The binder covers a patch of a MoaD/ThiS family protein from a Chloroflexota bacterium, where exposed hydrophobic strand residues are bordered by arginines, a short helix and a histidine-bearing loop. It is a 91-residue minibinder that meets this surface mainly through its first two helices. All structures and changes in binding described here are computed, not measured.

Target sequence: MEAQTMMVNVRLSADMANILGKPRLTVPLEQDATVADLITILREQHPALQQNLNHVVPIISGHHASPTQQLSAGQEVALLRPIAGG

Starting binder: DDFPITILFGYAFENAANPNFSEEQKEDNVDFAFEQLGKLVKEHGLDGIAKVYEKIKNSGKFSKKDIKFLDKKFKEYKPYFEKILEEAKNQ

Structure prediction before any mutation:
């Protein structure tokens, strides 16, 4: 049996959703994958998103997730863009 | 810390304003944002959520149409936030 993967649900900011033509992805990750690992894999799989992915704010369960935070199977990670009141 | 509140309202406005999204997509994404805000309401209170919303509305970045749409959504979600706060008091 290969290393077991977990499926994580990713919700994309409006600009990334426009680029890919879909608002959400399901991403297979290694069991101990972090938020940073998720972003790295997304850059590899979707090179068109590279610039957008440099500036995301990951939100999990309403809170700003740290890059080192480990992910769980079935978790929804929203990769949103910063919006300062400018 | 109100940073995630700002991010979530920003996402809601960006989806409401996007001409490329169907009404169904706009509704789904805006509902997601408000559901996530529900995860923050115990920590910040309804007043804390509303304060950030007023700040964003007053930023000048968004049309009156989009503000009216999100005002309606906020009004629809207010009982949901109040239920979360009421349940927290009973724990």
């Amino acid at each position: 049996m290969e290393a077991q993967t977990m499926m994580v649900n990713v919700r994309l900011s409006a600009d990334m959703a426009n680029i890919l033509g879909k608002p959400r992805l399901t991403v297979p990750l290694e069991q101990d994958a972090t938020v940073a690992d998720l972003i790295t894999i997304l850059r590899e799989q979707h090179p068109a998103l590279q610039q957008n992915l440099n500036h995301v704010v990951p939100i999990i369960s309403g809170h700003h997730a740290s890059p080192t935070q480990q992910l769980s199977a079935g978790q929804e990670v929203a990769l949103l863009r910063p919006i300062a009141g400018g | 810390d109100d940073f995630p509140i700002t991010i979530l309202f920003g996402y809601a406005f960006e989806n409401a304003a996007n001409p490329n999204f169907s009404e169904e997509q706009k509704e789904d994404n805006v509902d997601f944002a408000f559901e996530q805000l529900g995860k923050l309401v115990k920590e910040h209170g309804l007043d804390g959520i509303a304060k950030v919303y007023e700040k964003i509305k007053n930023s000048g970045k968004f049309s009156k149409k989009d503000i009216k749409f999100l005002d309606k959504k906020f009004k629809e979600y207010k009982p949901y936030f109040e239920k979360i706060l009421e349940e927290a008091k009973n724990q």

## Candidate 1: P4E

P4E renders the binder more potent at binding the target in the prediction. Binder Pro4, at the start of helix 1, only grazes the target around Gly62. Glu4 rests against target His63 and His64 and hydrogen-bonds to the His64 backbone, which a proline side chain cannot do. That polar anchor probably explains the gain, and this becomes the working design.

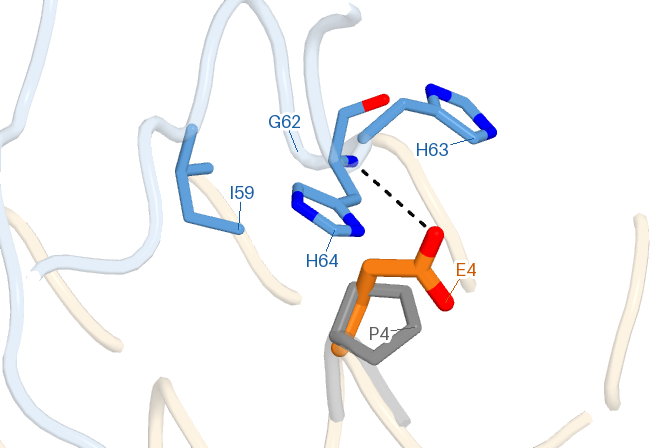
P4E beside target Ile59, Gly62, His63 and His64, with the old side chain gray, the new one orange and target residues blue. Dashes in these pictures mark polar contacts in a single prediction; the text follows the consensus of the predictions, so the two can differ.

## Candidate 2: N15S/Q25E/V30I/K39Y

Compared with the working design, the binder carrying N15S/Q25E/V30I/K39Y shows a predicted gain in affinity. On helix 2, Tyr39 covers target Ser61 and Gly62, where Lys39 reached only Ser61. The other three positions make little or no contact. Elsewhere, binder Asn20 meets target Asn18, while binder Glu43 loses its hydrogen bond to target His63. A flat ring suits the exposed backbone around a glycine, but its contribution is not isolated. All four changes are carried forward.

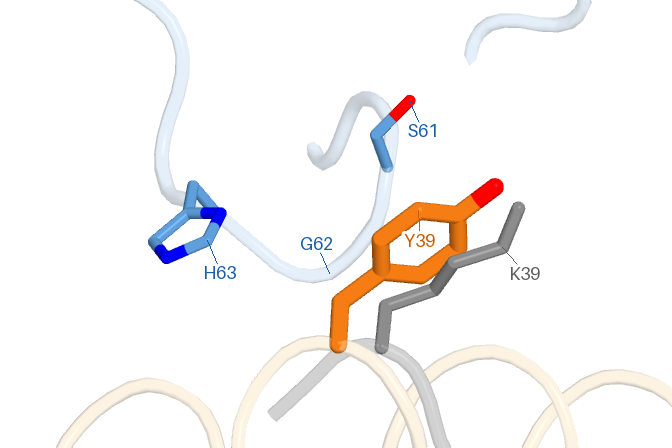
K39Y beside target Ser61, Gly62 and His63.

## Candidate 3: E4M/I7V/F21I/Y39W

Taken together, E4M/I7V/F21I/Y39W appears to disfavor modelled binding strongly. Met4 adds hydrophobic contact but gives up the hydrogen bond to target His64. The shorter Val7 in helix 1 no longer reaches target Val57, and loop residue Ile21 loses the hold of Phe21 on target Ala14 and Ala17. Trp39 covers the same residues as tyrosine. Several losses may add up, and the working design stays.

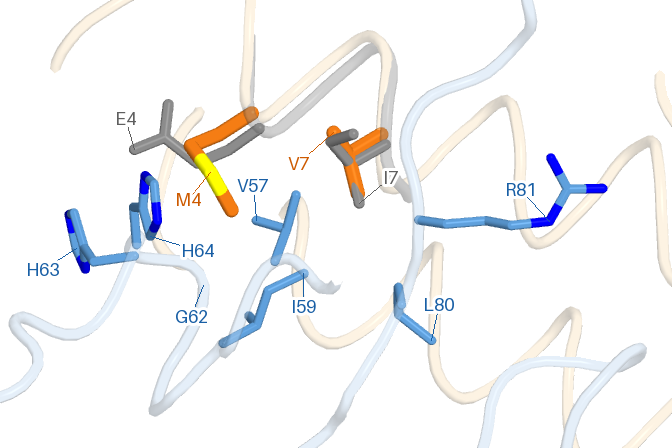
I7V and E4M near target Val57, Ile59, His63, His64 and Leu80.

## Candidate 4: L8F/L40V

L8F/L40V weakens predicted affinity and is dropped. Phe8 in helix 1 settles against target Ile59, Gly62 and Leu80, which leucine only brushed, but Val40 in helix 2 largely withdraws from target Gly62 and His63. Binder Gln36 also loses its hydrogen bond to target Ser61. The added bulk seems not to repay a looser fit along this loop.

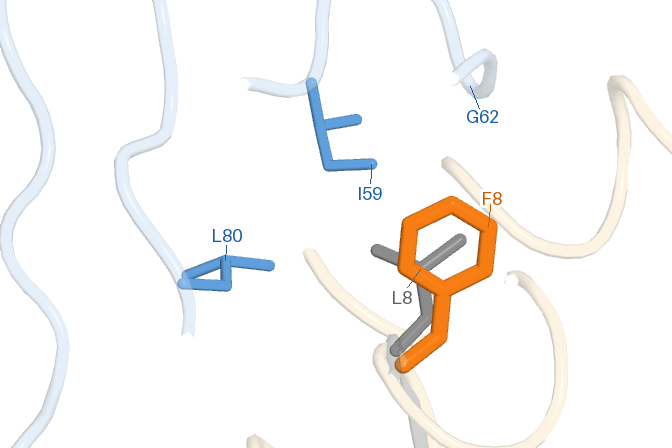
L8F beside target Ile59, Gly62 and Leu80.

## Candidate 5: Q36N

Q36N leaves the binder about as potent as before in the model. Gln36 in helix 2 hydrogen-bonds to the backbone of target Ser61 and Gly62, whereas the shorter Asn36 keeps only the bond and packing at Gly62. A smaller amide apparently suffices, but with no gain, Gln36 stays.

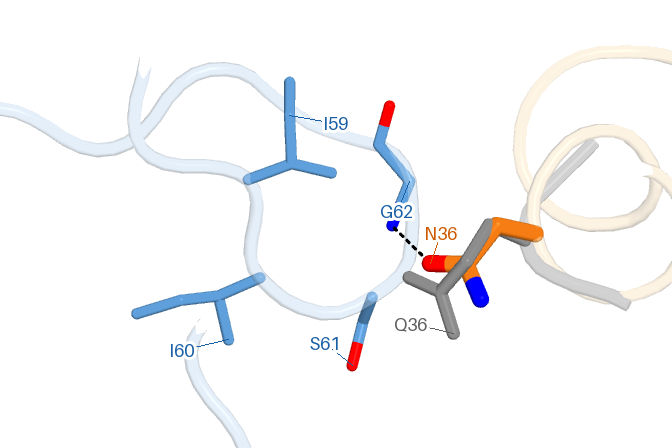
Q36N beside target Ile59, Ile60, Ser61 and Gly62.

## Candidate 6: I7D/N18Y/N20H/D28E

Against the working design, I7D/N18Y/N20H/D28E shows a large loss of predicted affinity and is discarded. The model cannot place this binder reliably, so only the old contacts offer clues. Ile7 sat among target Val57, Leu80 and Pro82, where burying a charged aspartate should be costly. However, the changes also affect two loop contacts with target Asn18 and the salt bridges from binder Asp28 to target Arg11 and Arg24, so no single cause is established.

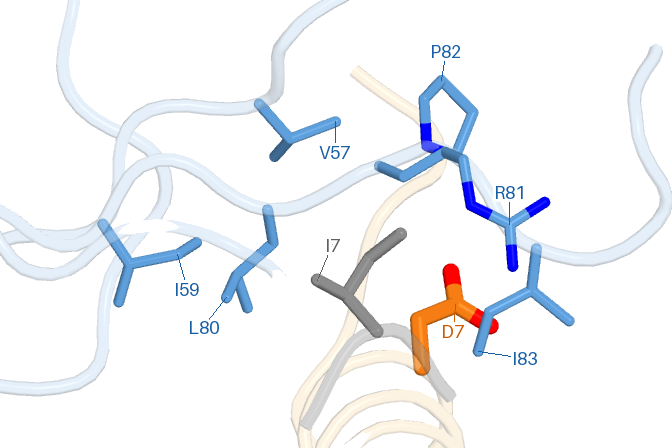
I7D among target Val57, Ile59, Leu80 and Pro82.

## Candidate 7: E14A/F21L

As a pair, E14A/F21L appears to disfavor computed binding. Ala14 in the binder's first helix cannot keep the salt bridge that Glu14 makes with target Arg81, and Leu21 loses contact with target Ala14 and Ala17. Either loss could matter, and neither change is kept.

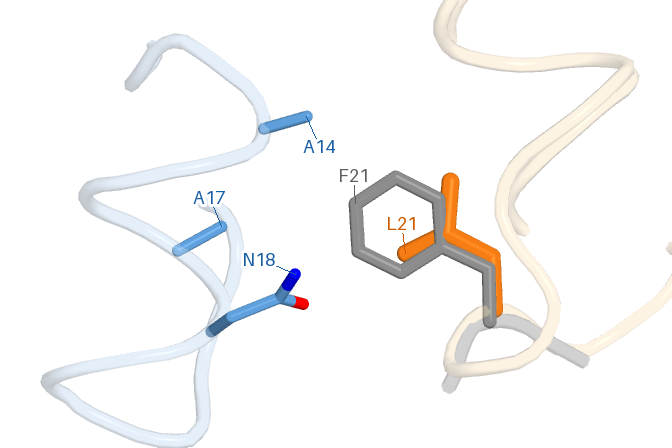
F21L, one change of the pair, near target Ala14, Ala17 and Asn18.

## Candidate 8: F21L

F21L alone weakens predicted affinity, so Phe21 stays. Leucine again makes no lasting contact with the target helix. Binder Tyr11 also loses target Ser13, and the hydrogen bond between binder Asn18 and target Asn18 disappears. New contacts at target Ile83 and Ala84 apparently do not compensate. F21L could therefore account for the previous result, leaving the cost of E14A unknown.

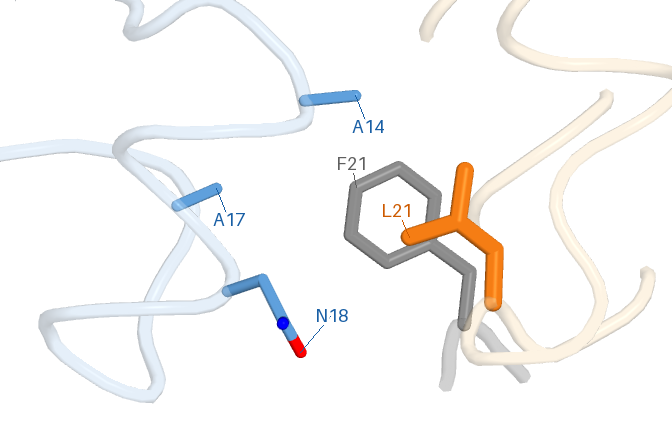
F21L near target Ala14, Ala17 and Asn18.

## Candidate 9: E14Q/D28Y

E14Q/D28Y renders the binder far less potent in the prediction and is set aside. Gln14 only skims target Arg81, and Tyr28 in helix 2 leans on target Arg24 where Asp28 paired with both Arg11 and Arg24. Removing two negative charges removes the salt bridges to all three arginines, which is the likely cause.

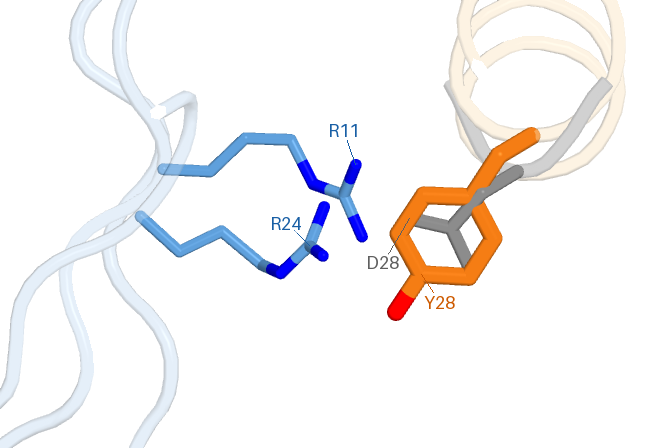
D28Y beside target Arg11 and Arg24.

## Candidate 10: F3R/Y11I

Relative to the working design, F3R/Y11I shows a large computed loss of affinity, with no dependable bound arrangement. Phe3, just before helix 1, lay against target Val57, His64 and Ile83, while Tyr11 within that helix spanned target Arg11, Ser13 and Leu80. Isoleucine may be unable to replace the broad ring, and arginine brings positive charge toward an arginine-rich surface. Both changes are dropped.

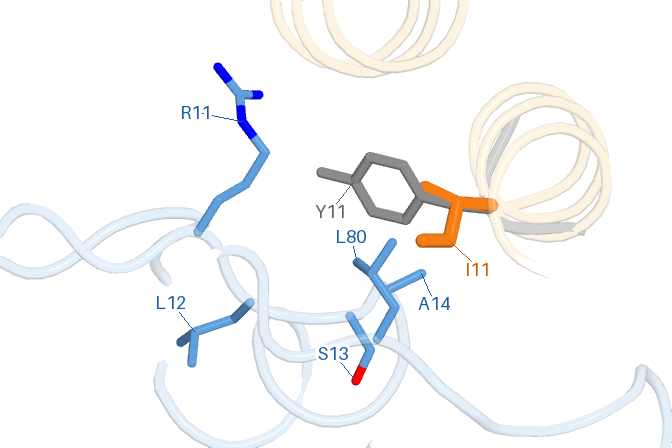
Y11I, laid onto the earlier design's pose, near target Arg11, Ser13 and Leu80.

## Candidate 11: F21A

Taken on its own, F21A appears roughly neutral for predicted binding. Ala21 loses contact with target Ala14 and Ala17 just as leucine did, so that lost packing cannot by itself explain the penalty for F21L. The ring seems dispensable, and the contacts do not settle why alanine is better tolerated. The working design keeps Phe21.

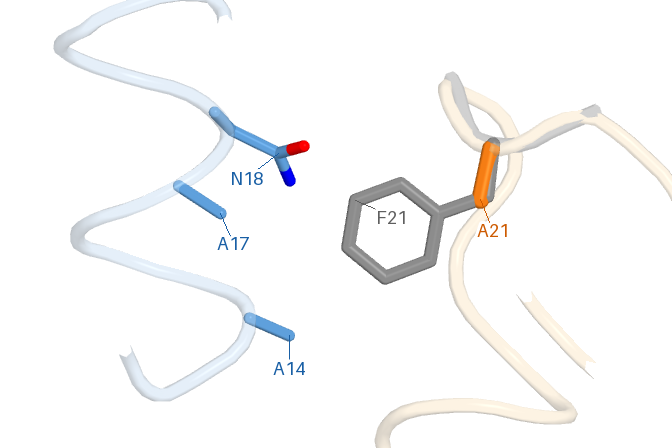
F21A near target Ala14, Ala17 and Asn18.

## Candidate 12: E25R

E25R weakens modelled affinity and is not kept. Arg25 in helix 2 lies against target Pro23, which glutamate hardly reached, and binder Tyr11 gains a hydrogen bond to target Arg11. These added contacts do not explain the loss. One possibility is that reversing the charge is unfavorable near target Lys22 and Arg24.

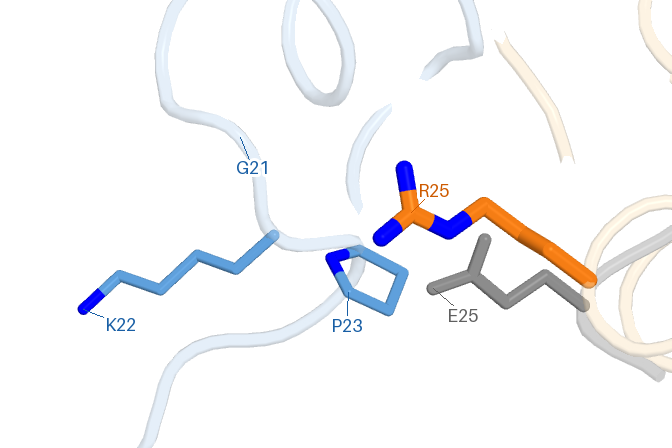
E25R beside target Gly21, Lys22 and Pro23.

## Candidate 13: E4L/F9L/S15N/I30V

E4L/F9L/S15N/I30V is predicted to make the binder less potent, and the working design stands. Leu4 touches target Ile59, His63 and His64 but, like methionine, cannot supply the hydrogen bond to the backbone. Binder Gln36 and Leu40 also lose contacts along that target loop. The other three changes make little or no target contact, though they could affect the binder's own fold.

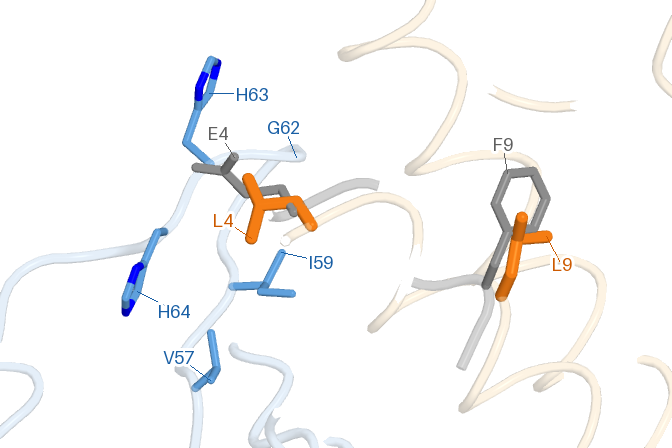
E4L and F9L, with target Val57, Ile59, Gly62, His63 and His64.

## Candidate 14: E14D/Q36Y

Compared with the working design, E14D/Q36Y shows a large drop in expected affinity and is discarded. Asp14 retains the salt bridge to target Arg81. Tyr36 lies across target Ile59, Ser61 and Gly62 but makes neither of glutamine's backbone hydrogen bonds. Since asparagine kept one and was tolerated, losing both is a plausible cause, although the shorter acid at position 14 may contribute.

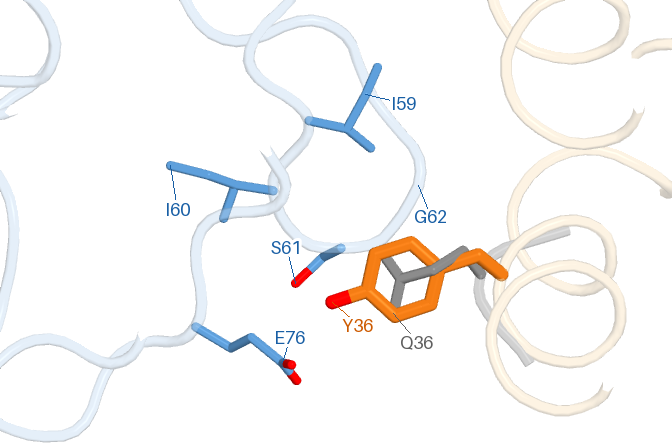
Q36Y near target Ile59, Ser61, Gly62 and Glu76.

## Candidate 15: F3Y/E4Q/F21G/F32L

As a set, F3Y/E4Q/F21G/F32L appears to disfavor predicted binding and is not adopted. Tyr3 and Gln4 both hydrogen-bond to target His64, while Gly21 leaves the target helix. In helix 2, Phe32 covered target Arg11, Glu76 and Ala78, whereas Leu32 meets Arg11, Ser13 and Leu80. The whole binder shifts, pulling Ile7 off target Val57 and Leu80. That disturbed central packing may explain the loss.

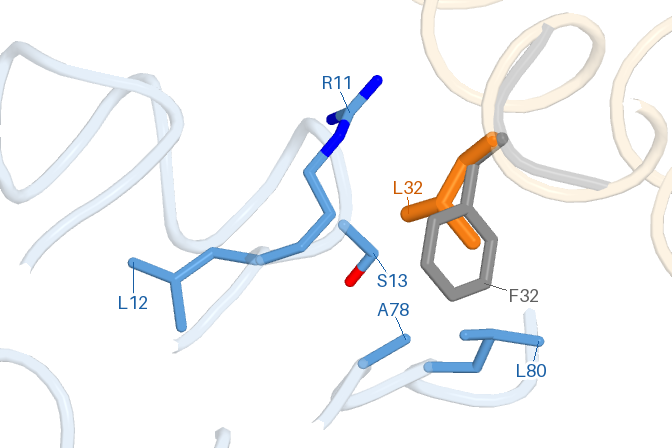
F32L, with the old binder laid onto the new pose, near target Arg11, Ser13, Ala78 and Leu80.

## Candidate 16: F3S/N29A

F3S/N29A improves predicted affinity, and both changes are kept. Ser3 gives up the contacts of Phe3 with target Val57, His64 and Ile83, and Ala29 in helix 2 loses a hydrogen bond to target Arg11. Meanwhile, binder Asp2 settles against target Pro82 and hydrogen-bonds to the backbone of Ile83 and Ala84. Removing the ring may free the binder's N-terminus to take this position, though neither change is tested alone.

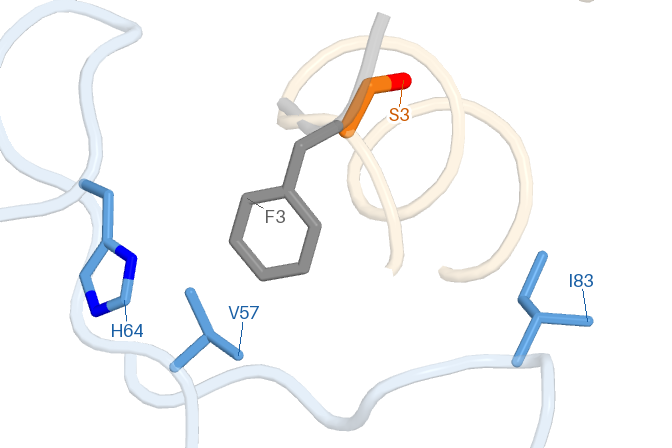
F3S near target Val57, His64 and Ile83.

## The final design

Candidate 16 is the best overall, carrying F3S/P4E/N15S/Q25E/N29A/V30I/K39Y. It is predicted to bind far better than the starting binder, with a confidently modelled interface.

Final binder: DDSEITILFGYAFESAANPNFSEEEKEDAIDFAFEQLGYLVKEHGLDGIAKVYEKIKNSGKFSKKDIKFLDKKFKEYKPYFEKILEEAKNQ

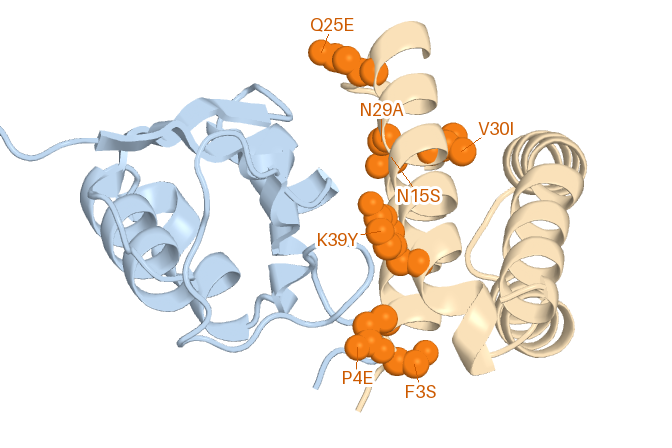
The final complex, with the target pale blue, the binder pale orange and side chains that differ from the start as orange spheres.

## What this target wants

The predictions favor a hydrophobic center, with binder Ile7, Tyr11 and Phe32 covering the target strands around Val57, Leu80 and Ala78. Beside it they favor acids, with binder Glu14 facing target Arg81 and binder Asp28 facing Arg11 and Arg24. The evidence for these positions comes from combined changes, so their individual weights are uncertain.

At the edges, the predictions favor side chains that hydrogen-bond to exposed target backbone: Glu4 to His64, a glutamine or asparagine at 36 to Gly62, and Asp2, with a small neighbor at 3, to Ile83 and Ala84. Binder Tyr39 and Leu40 complete the cover of the target's Ser61 to His63 loop.

The modelled results argue against leucine at binder position 21 and arginine at 25. Less directly, they argue against shrinking or charging the hydrophobic center, neutralizing the acids, and trading backbone hydrogen bonds for extra bulk.